Designing an antibody Fv against a Clostridium phage head closure protein

A phenylalanine sits just past the end of a helix in the phage head closure protein from Clostridium sp., with nonpolar helix residues on one side and a loop bearing two aspartates on the other. This stretch and the neighbouring strands form the site for an antibody Fv.

Target sequence: MSISSSIINVGELKQLLELQRMEVTTDSSGFMEEELVTFAKCRCKVEFDDRLMREVFKDDGIDTTIVRIFTIRYVPNVTIKDRILFKGNVYEIYGFNNINEENRFLKIWARAIEQ

Starting design: VH: QVQLQQSGADLVRPGASVKLSCTASGFPITEKAIHWVKQRPEQGLEWIGRINPKTGDTKYAPKFQDKATLTADTSSNTAYLQLSSLTSEDTAVYYCGRATTLDSWGQGTTLTVSS VL: DIVMTQSQKLMSTSVGDRVSITCKASQIVSFFVAWYQQKPGQSPKPLIYLASVRHTGVPDRFTGSGSGTDFTLTINNVQSDDLADYFCLQFRNDPYTFGAGTKLELK

Modelled complex:
């Protein structure tokens, strides 16, 4: 049973997330700072359990029970350096997949960054 | 800055044992699994196994179950591959790799077993 | 064990061409495939993981695609620096298994 080949129902993309990217900025004193800057706002489907991803990545020191899966319409140029802001929490991306290579939907595996 | 620094080339006699090292910098090895890979020109790349340095859990390819022993010392940030009962078939380059996706590789250790 | 088959052992190309290197798994591996580049005397360098995600620092002319059993590494606008061996890896199931490699060379 292939999870990656599942049909995506657009009506299930009901919640909002922001895709963010670290950018170097200069403050009013001329010092360089890094900050997360939103580059896309997306409707998403959110799932919180991916048994297969948990099994595959279990030895990478991550408690995979905190993993969230975000499905969005395709956004080009997403990288693992990007972050997700969802319901006030920032998520670190550790994987994503362009479903069926069709450039229609992107599935993103992420976990919340502890403060 | 993530780097894996491996021990130097080694020449050993058949029947001996050898312990190869892989020292991580730029991350604590408790964050990620450490994998080991054997390379010979005619056999290609062969996965030996992995260790979860945080828990000490290991997994071996069946071919290497009775040949290899993986250990880690978190205080020195170093993983080890011990090879026992060496034969000419063990002559190879051995790599360590970081994480499930082998996203960083050591420089390799050439082991020569000569009679 | 899952066998990863790279049916093209050697591919000849010209600078500026588009090249596609294929890898087929003997069982479904979903998207748990990675690609590596290796030049003589060097360790493998990561290119792609999770079938399509570029590793940090990899030029965007390298793209990965596929899921299930059929996977492709595509190199657009081939450069002379891209002449190397290319290996796929499945990491869905233990033991991890590599393809035998595809050597890319100039015509």
């Amino acid at each position: 049973m292939s999870i990656s080949s599942s049909i995506i129902n657009v009506g299930e993309l009901k919640q909002l997330l922001e895709l963010q990217r670290m950018e170097v900025t200069t403050d009013s004193s001329g010092f360089m700072e890094e900050e997360l800057v939103t580059f896309a706002k997306c409707r998403c489907k959110v799932e919180f359990d991916d048994r297969l991803m948990r099994e595959v990545f279990k030895d990478d020191g991550i408690d995979t029970t905190i993993v969230r899966i975000f499905t969005i319409r395709y956004v080009p140029n997403v990288t693992i350096k990007d972050r997700i802001l969802f319901k006030g929490n920032v998520y670190e991306i550790y994987g994503f997949n362009n479903i069926n290579e069709e450039n229609r939907f992107l599935k993103i595996w992420a976990r919340a960054i502890e403060q | 800055q993530v780097q894996l620094q491996q021990s130097g080339a080694d020449l050993v006699r058949p029947g001996a044992s050898v312990k190869l090292s892989c020292t991580a910098s730029g991350f604590p090895i408790t964050e990620k699994a450490i994998h080991w890979v054997k390379q010979r020109p005619e056999q290609g790349l062969e996965w030996i196994g992995r260790i979860n340095p945080k828990t000490g859990d290991t997994k071996y390819a069946p071919k290497f179950q009775d040949k290899a022993t993986l250990t880690a010392d978190t205080s020195s940030n170093t993983a080890y591959l011990q090879l026992s009962s060496l034969t000419s078939e063990d002559t190879a380059v051995y790599y360590c790799g970081r994480a499930t996706t082998l996203d960083s590789w050591g420089q390799g250790t050439t082991l020569t077993v000569s009679s | 064990d899952i066998v990863m088959t790279q049916s093209q052992k050697l591919m000849s190309t010209s600078v500026g061409d588009r090249v596609s290197i294929t890898c087929k798994a003997s069982q479904i591996v979903s998207f748990f495939v990675a690609w590596y580049q290796q030049k003589p005397g060097q360790s493998p360098k990561p290119l792609i993981y999770l079938a399509s995600v570029r590793h940090t620092g990899v030029p965007d002319r390298f793209t990965g695609s596929g899921s299930g059993t059929d996977f492709t590494l595509t190199i657009n606008n081939v450069q002379s620096d891209d002449l190397a061996d290319y290996f796929c890896l499945q990491f869905r199931n233990d033991p991890y298994t590599f393809g035998a490699g595809t050597k890319l060379e100039l015509k």

Binder residues are marked VH or VL, and numbering runs sequentially along each chain, not by an antibody scheme. All structures and binding effects here are computed estimates that experiments would have to confirm.

In the starting model, the VH loops meet target D59, D60 and G61, the VL loops cover the helix and strands, and both chains touch target V56 and F57. Each round makes substitutions in the baseline, the best design so far, and is compared with it.

Round 1. What does VH T100D with VL F31M do? Prediction: The pair is expected to hurt greatly. In the baseline, VH T100 in CDR-H3 rests on target V56 and F57 and hydrogen bonds to D60, while VL F31 in CDR-L1 lies against target S4, M53, N97 and W109. The variant cannot be placed reliably on the target. An aspartate beside target D60 may be repelled, and methionine may fit less well than a flat ring, but the two effects cannot be separated.

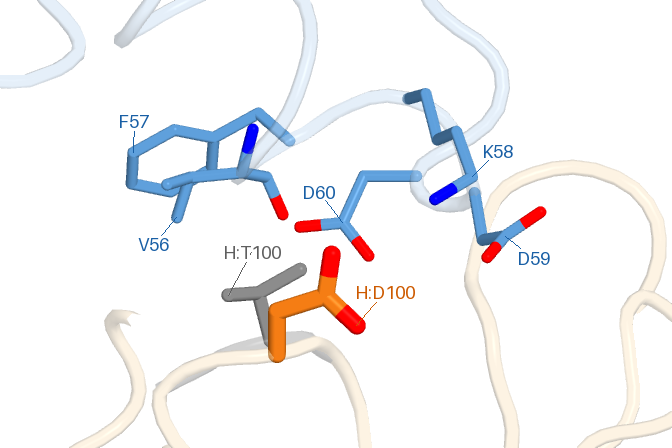
VH T100D is laid onto the earlier pose near target V56, F57 and D60, with the old side chain gray, the new one orange and target residues blue. Only one of the repeated predictions is pictured each time, with dashes for its possible hydrogen bonds; only those that persist from model to model count as bonds in the text.

Round 2. How does VL F32M/S52Y fare? Prediction: Predicted binding is about the same, and the baseline stays. VL M32 in CDR-L1 touches target L52, M53 and V56, as the phenylalanine did. In CDR-L2, VL S52 only grazed target F96, N97 and N98, whereas the tyrosine leans on target W109. The binder shifts, bringing VL F31 to target I69 and VL V53 to target Y94, while VH T100 leaves target V56. Gains and losses may cancel.

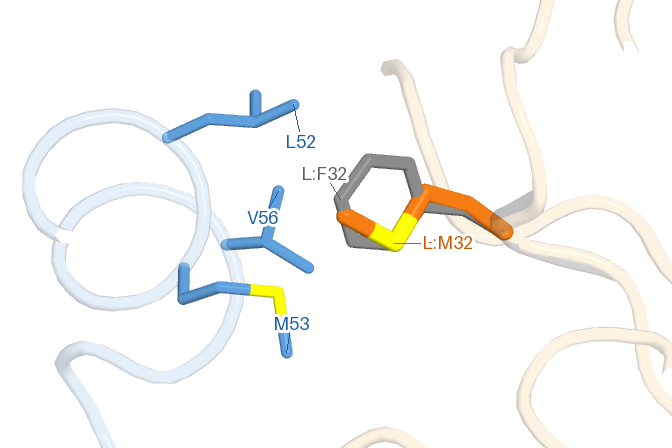
VL F32M is shown with target L52, M53 and V56, the old binder laid onto the new pose.

Round 3. What comes of adding a hydroxyl with VL F91Y? Prediction: The variant is a better predicted binder and becomes the baseline. This CDR-L3 ring stays against target V56 and F57, and VL L50 gains contact with target M53. No hydrogen bond from the hydroxyl to the target appears, so the benefit may come from a small adjustment in nonpolar packing.

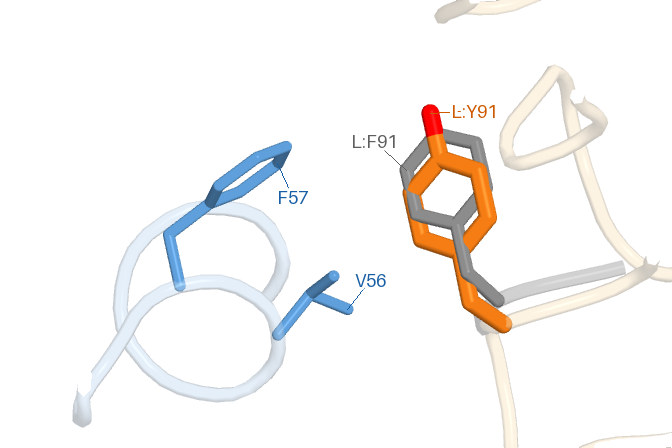
VL F91Y is shown beside target V56 and F57.

Round 4. How does VH N52K in CDR-H2 affect the design? Prediction: It is computed to be unfavorable. The asparagine touches target D59 and hydrogen bonds to it, and the lysine replaces that bond with a salt bridge. VH K59 takes over from VH R50 as the positive charge near target K58. VL F31 loses target N97, and the VL G66 backbone loses a hydrogen bond to target E101. Since VH R50 already pairs with target D59, a second, long cation may add little and disturb the fit.

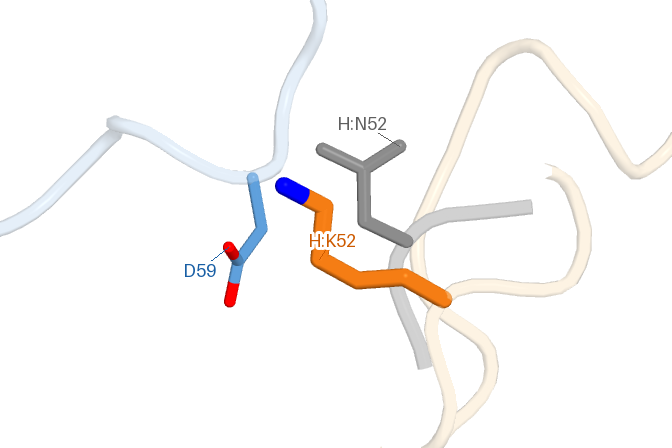
VH N52K is shown next to target D59.

Round 5. What happens with VH A99Y in CDR-H3? Prediction: Predicted binding is much weaker. The alanine only brushes target D60, and with tyrosine the model finds no dependable arrangement of the complex. A likely reason is that a large ring has no room so near the target's acidic loop.

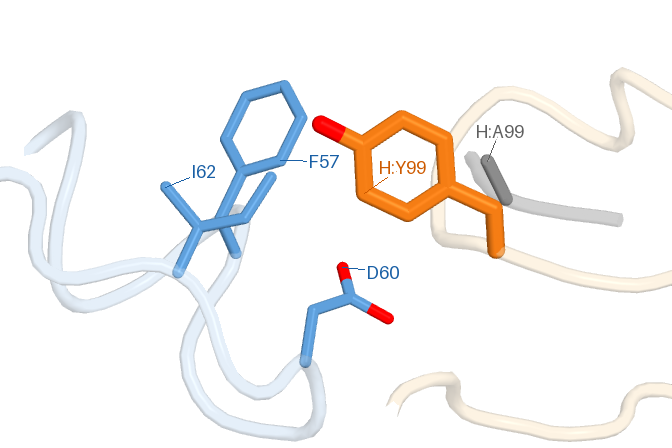
VH A99Y is shown among target F57, D60 and I62.

Round 6. What is the effect of VL F32W? Prediction: This design is expected to be a far weaker binder. In the baseline, the phenylalanine fits against target L52, M53, V56 and F57, while the tryptophan variant has no trustworthy placement. Both residues are aromatic, which suggests that the wider indole crowds the helix.

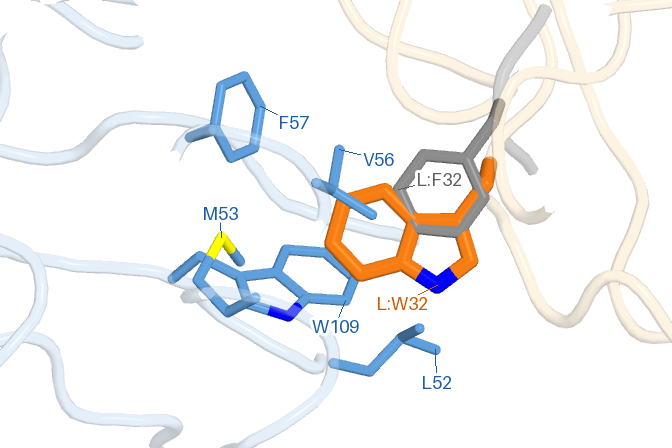
VL F32W is shown with target L52, M53, V56, F57 and W109.

Round 7. How does the framework substitution VL Y49I turn out? Prediction: It is expected to hurt. The tyrosine hydrogen bonds to the backbone of target Y94, whereas isoleucine makes no lasting contact. The bond from VL G66 to target E101 also goes. A shorter side chain without a hydroxyl presumably cannot secure this strand.

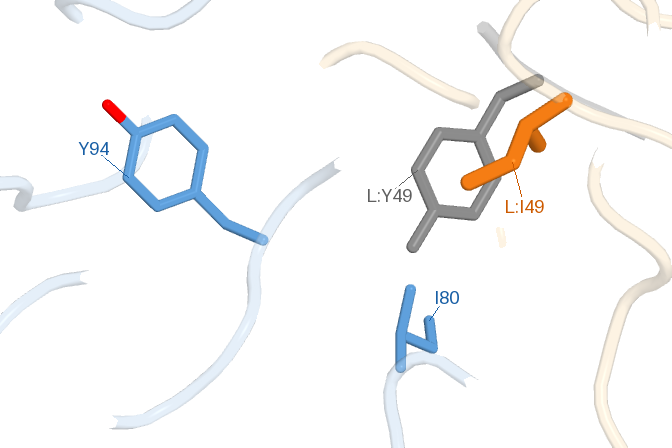
VL Y49I is shown near target I80 and Y94.

Round 8. What follows from VL S30E in CDR-L1? Prediction: Predicted binding is much stronger, and the substitution joins VL F91Y in the baseline. The serine had no persistent contact, while the longer glutamate reaches target L52. Extra reach may help, though this contact hardly explains so large a gain. The bond from VL G66 to target E101 is lost here too, so its loss need not signal a poorer design.

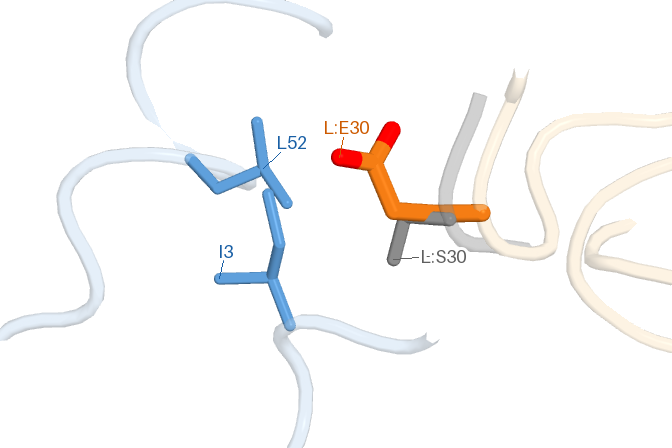
VL S30E is shown alongside target I3 and L52.

Round 9. What does VL V53Y in CDR-L2 bring? Prediction: The result is a much poorer predicted binder. The valine sits on target F96, but the tyrosine only skims target R111, and the binder moves. VL Y49 and VH K32 lose their hydrogen bonds to the backbones of target Y94 and D60 respectively, and VL F31 leaves target N97. The VH A33 backbone gains a bond to target D60. The ring seems too large for the valine's place, with consequences for both chains.

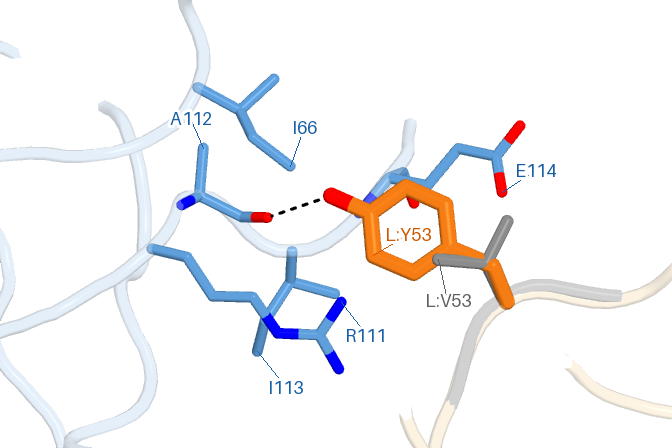
VL V53Y is shown near target I66, R111 and I113, the old binder laid onto the new pose.

Round 10. How do VH I29D and VL F32V perform together? Prediction: They are expected to help, and both are carried forward. VH position 29 in CDR-H1 has no stable target contact before or after. VL V32 keeps only target V56 among the ring's partners, VL E30 leaves target L52, and VL F31 and L50 leave target M53. Meanwhile VH T100 gains packing on target V56 and a hydrogen bond to its backbone, and VH K32 nears the like charge of target R111. The smaller valine may let CDR-H3 settle closer, but neither substitution can be credited alone.

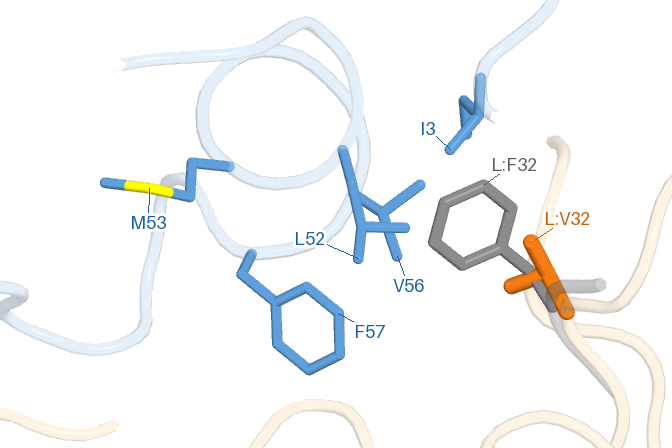
VL F32V is shown with target I3, L52, M53, V56 and F57.

Round 11. What if VH T100V exchanges a hydroxyl for a methyl? Prediction: The variant is expected to be a weaker binder. Valine packs against target V56, F57 and D60 and keeps the bond from its own backbone to D60, but loses the side-chain hydrogen bonds to D60 and the V56 backbone. VH N52 also lets go of target D59. A new salt bridge from VL E30 to target R51 and contact from VL R92 to target V56 apparently do not compensate. Since the two side chains are similar in shape, the hydroxyl probably matters.

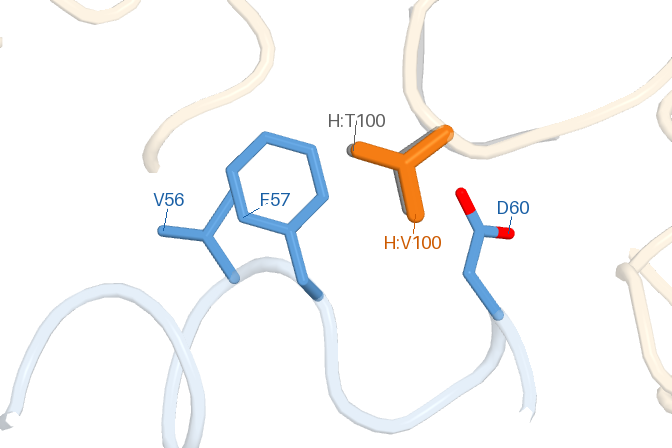
VH T100V is shown against target V56, F57 and D60.

Round 12. Where does VH A99E with VL Y49N lead? Prediction: The combination is computed to be strongly unfavorable. VH E99 puts a negative charge by target D60, which the alanine scarcely touched, and VL N49 lacks the tyrosine's bond to the target Y94 backbone. VH T100 loses its bond to the target V56 backbone, although VL E30 and V32 pick up target L52 and VL F31 picks up target M53. Repulsion and lost reach both fit earlier rounds, but their shares are unknown.

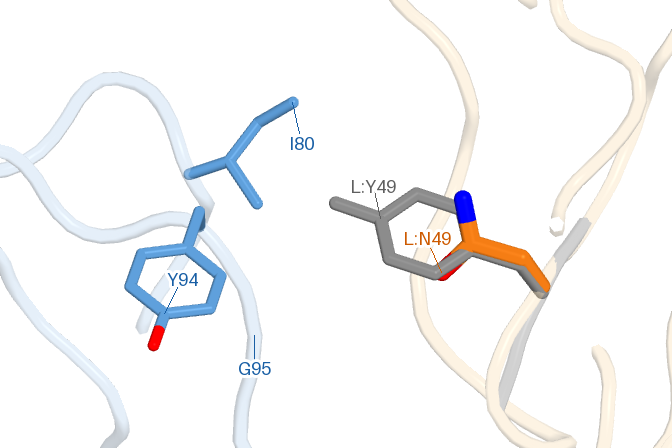
VL Y49N is shown near target I80, Y94 and G95.

Round 13. How does the design respond to VL V32R? Prediction: It becomes a far poorer predicted binder. Valine rests on target V56, and with arginine no reliable complex emerges. A long, charged side chain probably suits this confined, largely nonpolar spot badly, and nearby target R51 could repel it.

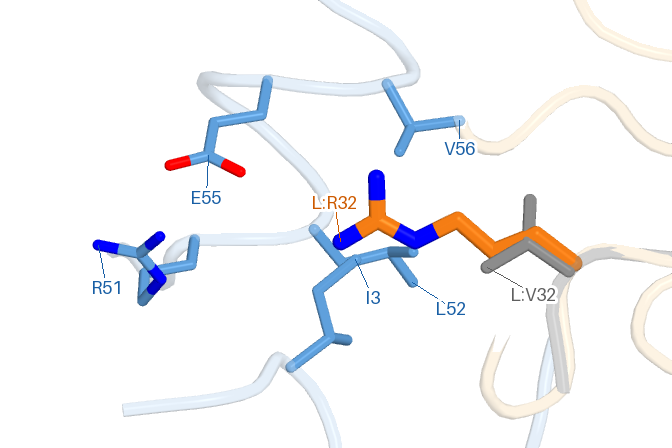
VL V32R is laid onto the earlier pose beside target R51, L52, E55 and V56.

Round 14. What does VH E31N in CDR-H1 do? Prediction: Predicted binding is essentially unchanged, so the baseline stands. Either side chain makes only glancing contact with target D59, D60 and G61. Removing a negative charge near two aspartates might seem useful, but this position is apparently too peripheral for it to count.

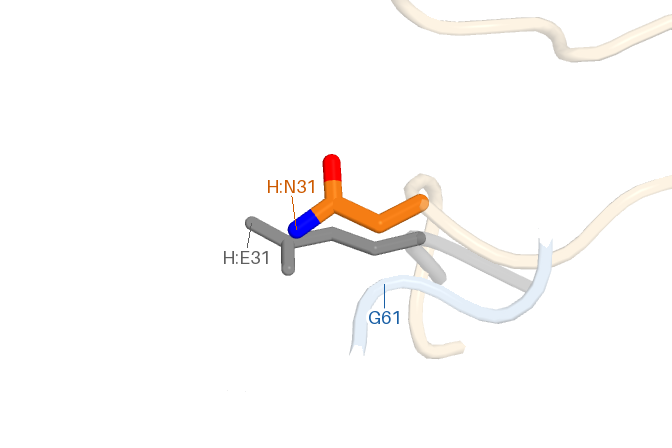
VH E31N is shown next to target G61.

Round 15. And what of VH E31N combined with VL N93S? Prediction: The pair is computed to be neutral and is not kept. VH position 31 goes from grazing the loop to a backbone-to-backbone hydrogen bond with target G61, a bond that needs no particular side chain. VL position 93 in CDR-L3 has no steady partner in either form, and VH K32 moves away from target R111.

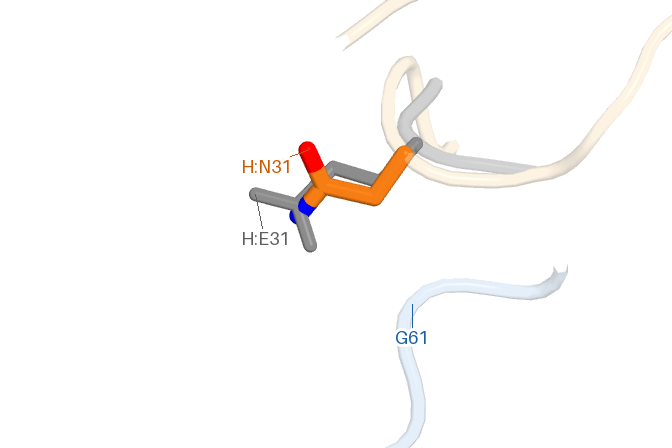
VH E31N, from the double substitution, is shown with target G61.

The best design overall comes from round 10 and carries VH I29D and VL S30E/F32V/F91Y. It is expected to be a much stronger binder than the start, and its interface is modelled with confidence.

Final design: VH: QVQLQQSGADLVRPGASVKLSCTASGFPDTEKAIHWVKQRPEQGLEWIGRINPKTGDTKYAPKFQDKATLTADTSSNTAYLQLSSLTSEDTAVYYCGRATTLDSWGQGTTLTVSS VL: DIVMTQSQKLMSTSVGDRVSITCKASQIVEFVVAWYQQKPGQSPKPLIYLASVRHTGVPDRFTGSGSGTDFTLTINNVQSDDLADYFCLQYRNDPYTFGAGTKLELK

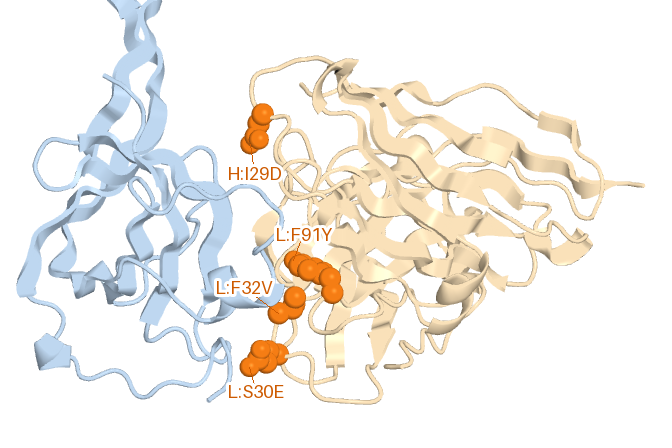
The whole final complex is shown with the target pale blue, the binder pale orange and the side chains that differ from the start as orange spheres.

What does this target want from a binder? At its acidic loop, the predictions favor compact hydrogen-bonding side chains: VH T100 for target D60, and VH N52 for target D59, supported by the VH R50 salt bridge and the VH A33 backbone. They favor keeping the small alanine at VH 99, and both designs that put an acid beside target D60 fare much worse, though each has a second substitution.

Around target V56 and F57, the predictions favor tyrosine at VL 91 and a nonpolar residue no larger than phenylalanine at VL 32, avoiding tryptophan and arginine. Along the strands, they favor VL Y49 to reach the target Y94 backbone and a compact VL V53 on target F96, with VL F31 retained against target W109. At the edge, they strongly favor glutamate over serine at VL 30, which in the final model hydrogen bonds to target S2 and the I3 backbone. Overall, they favor preserving the hydroxyls that bond to the target and avoiding large rings where the fit is already close.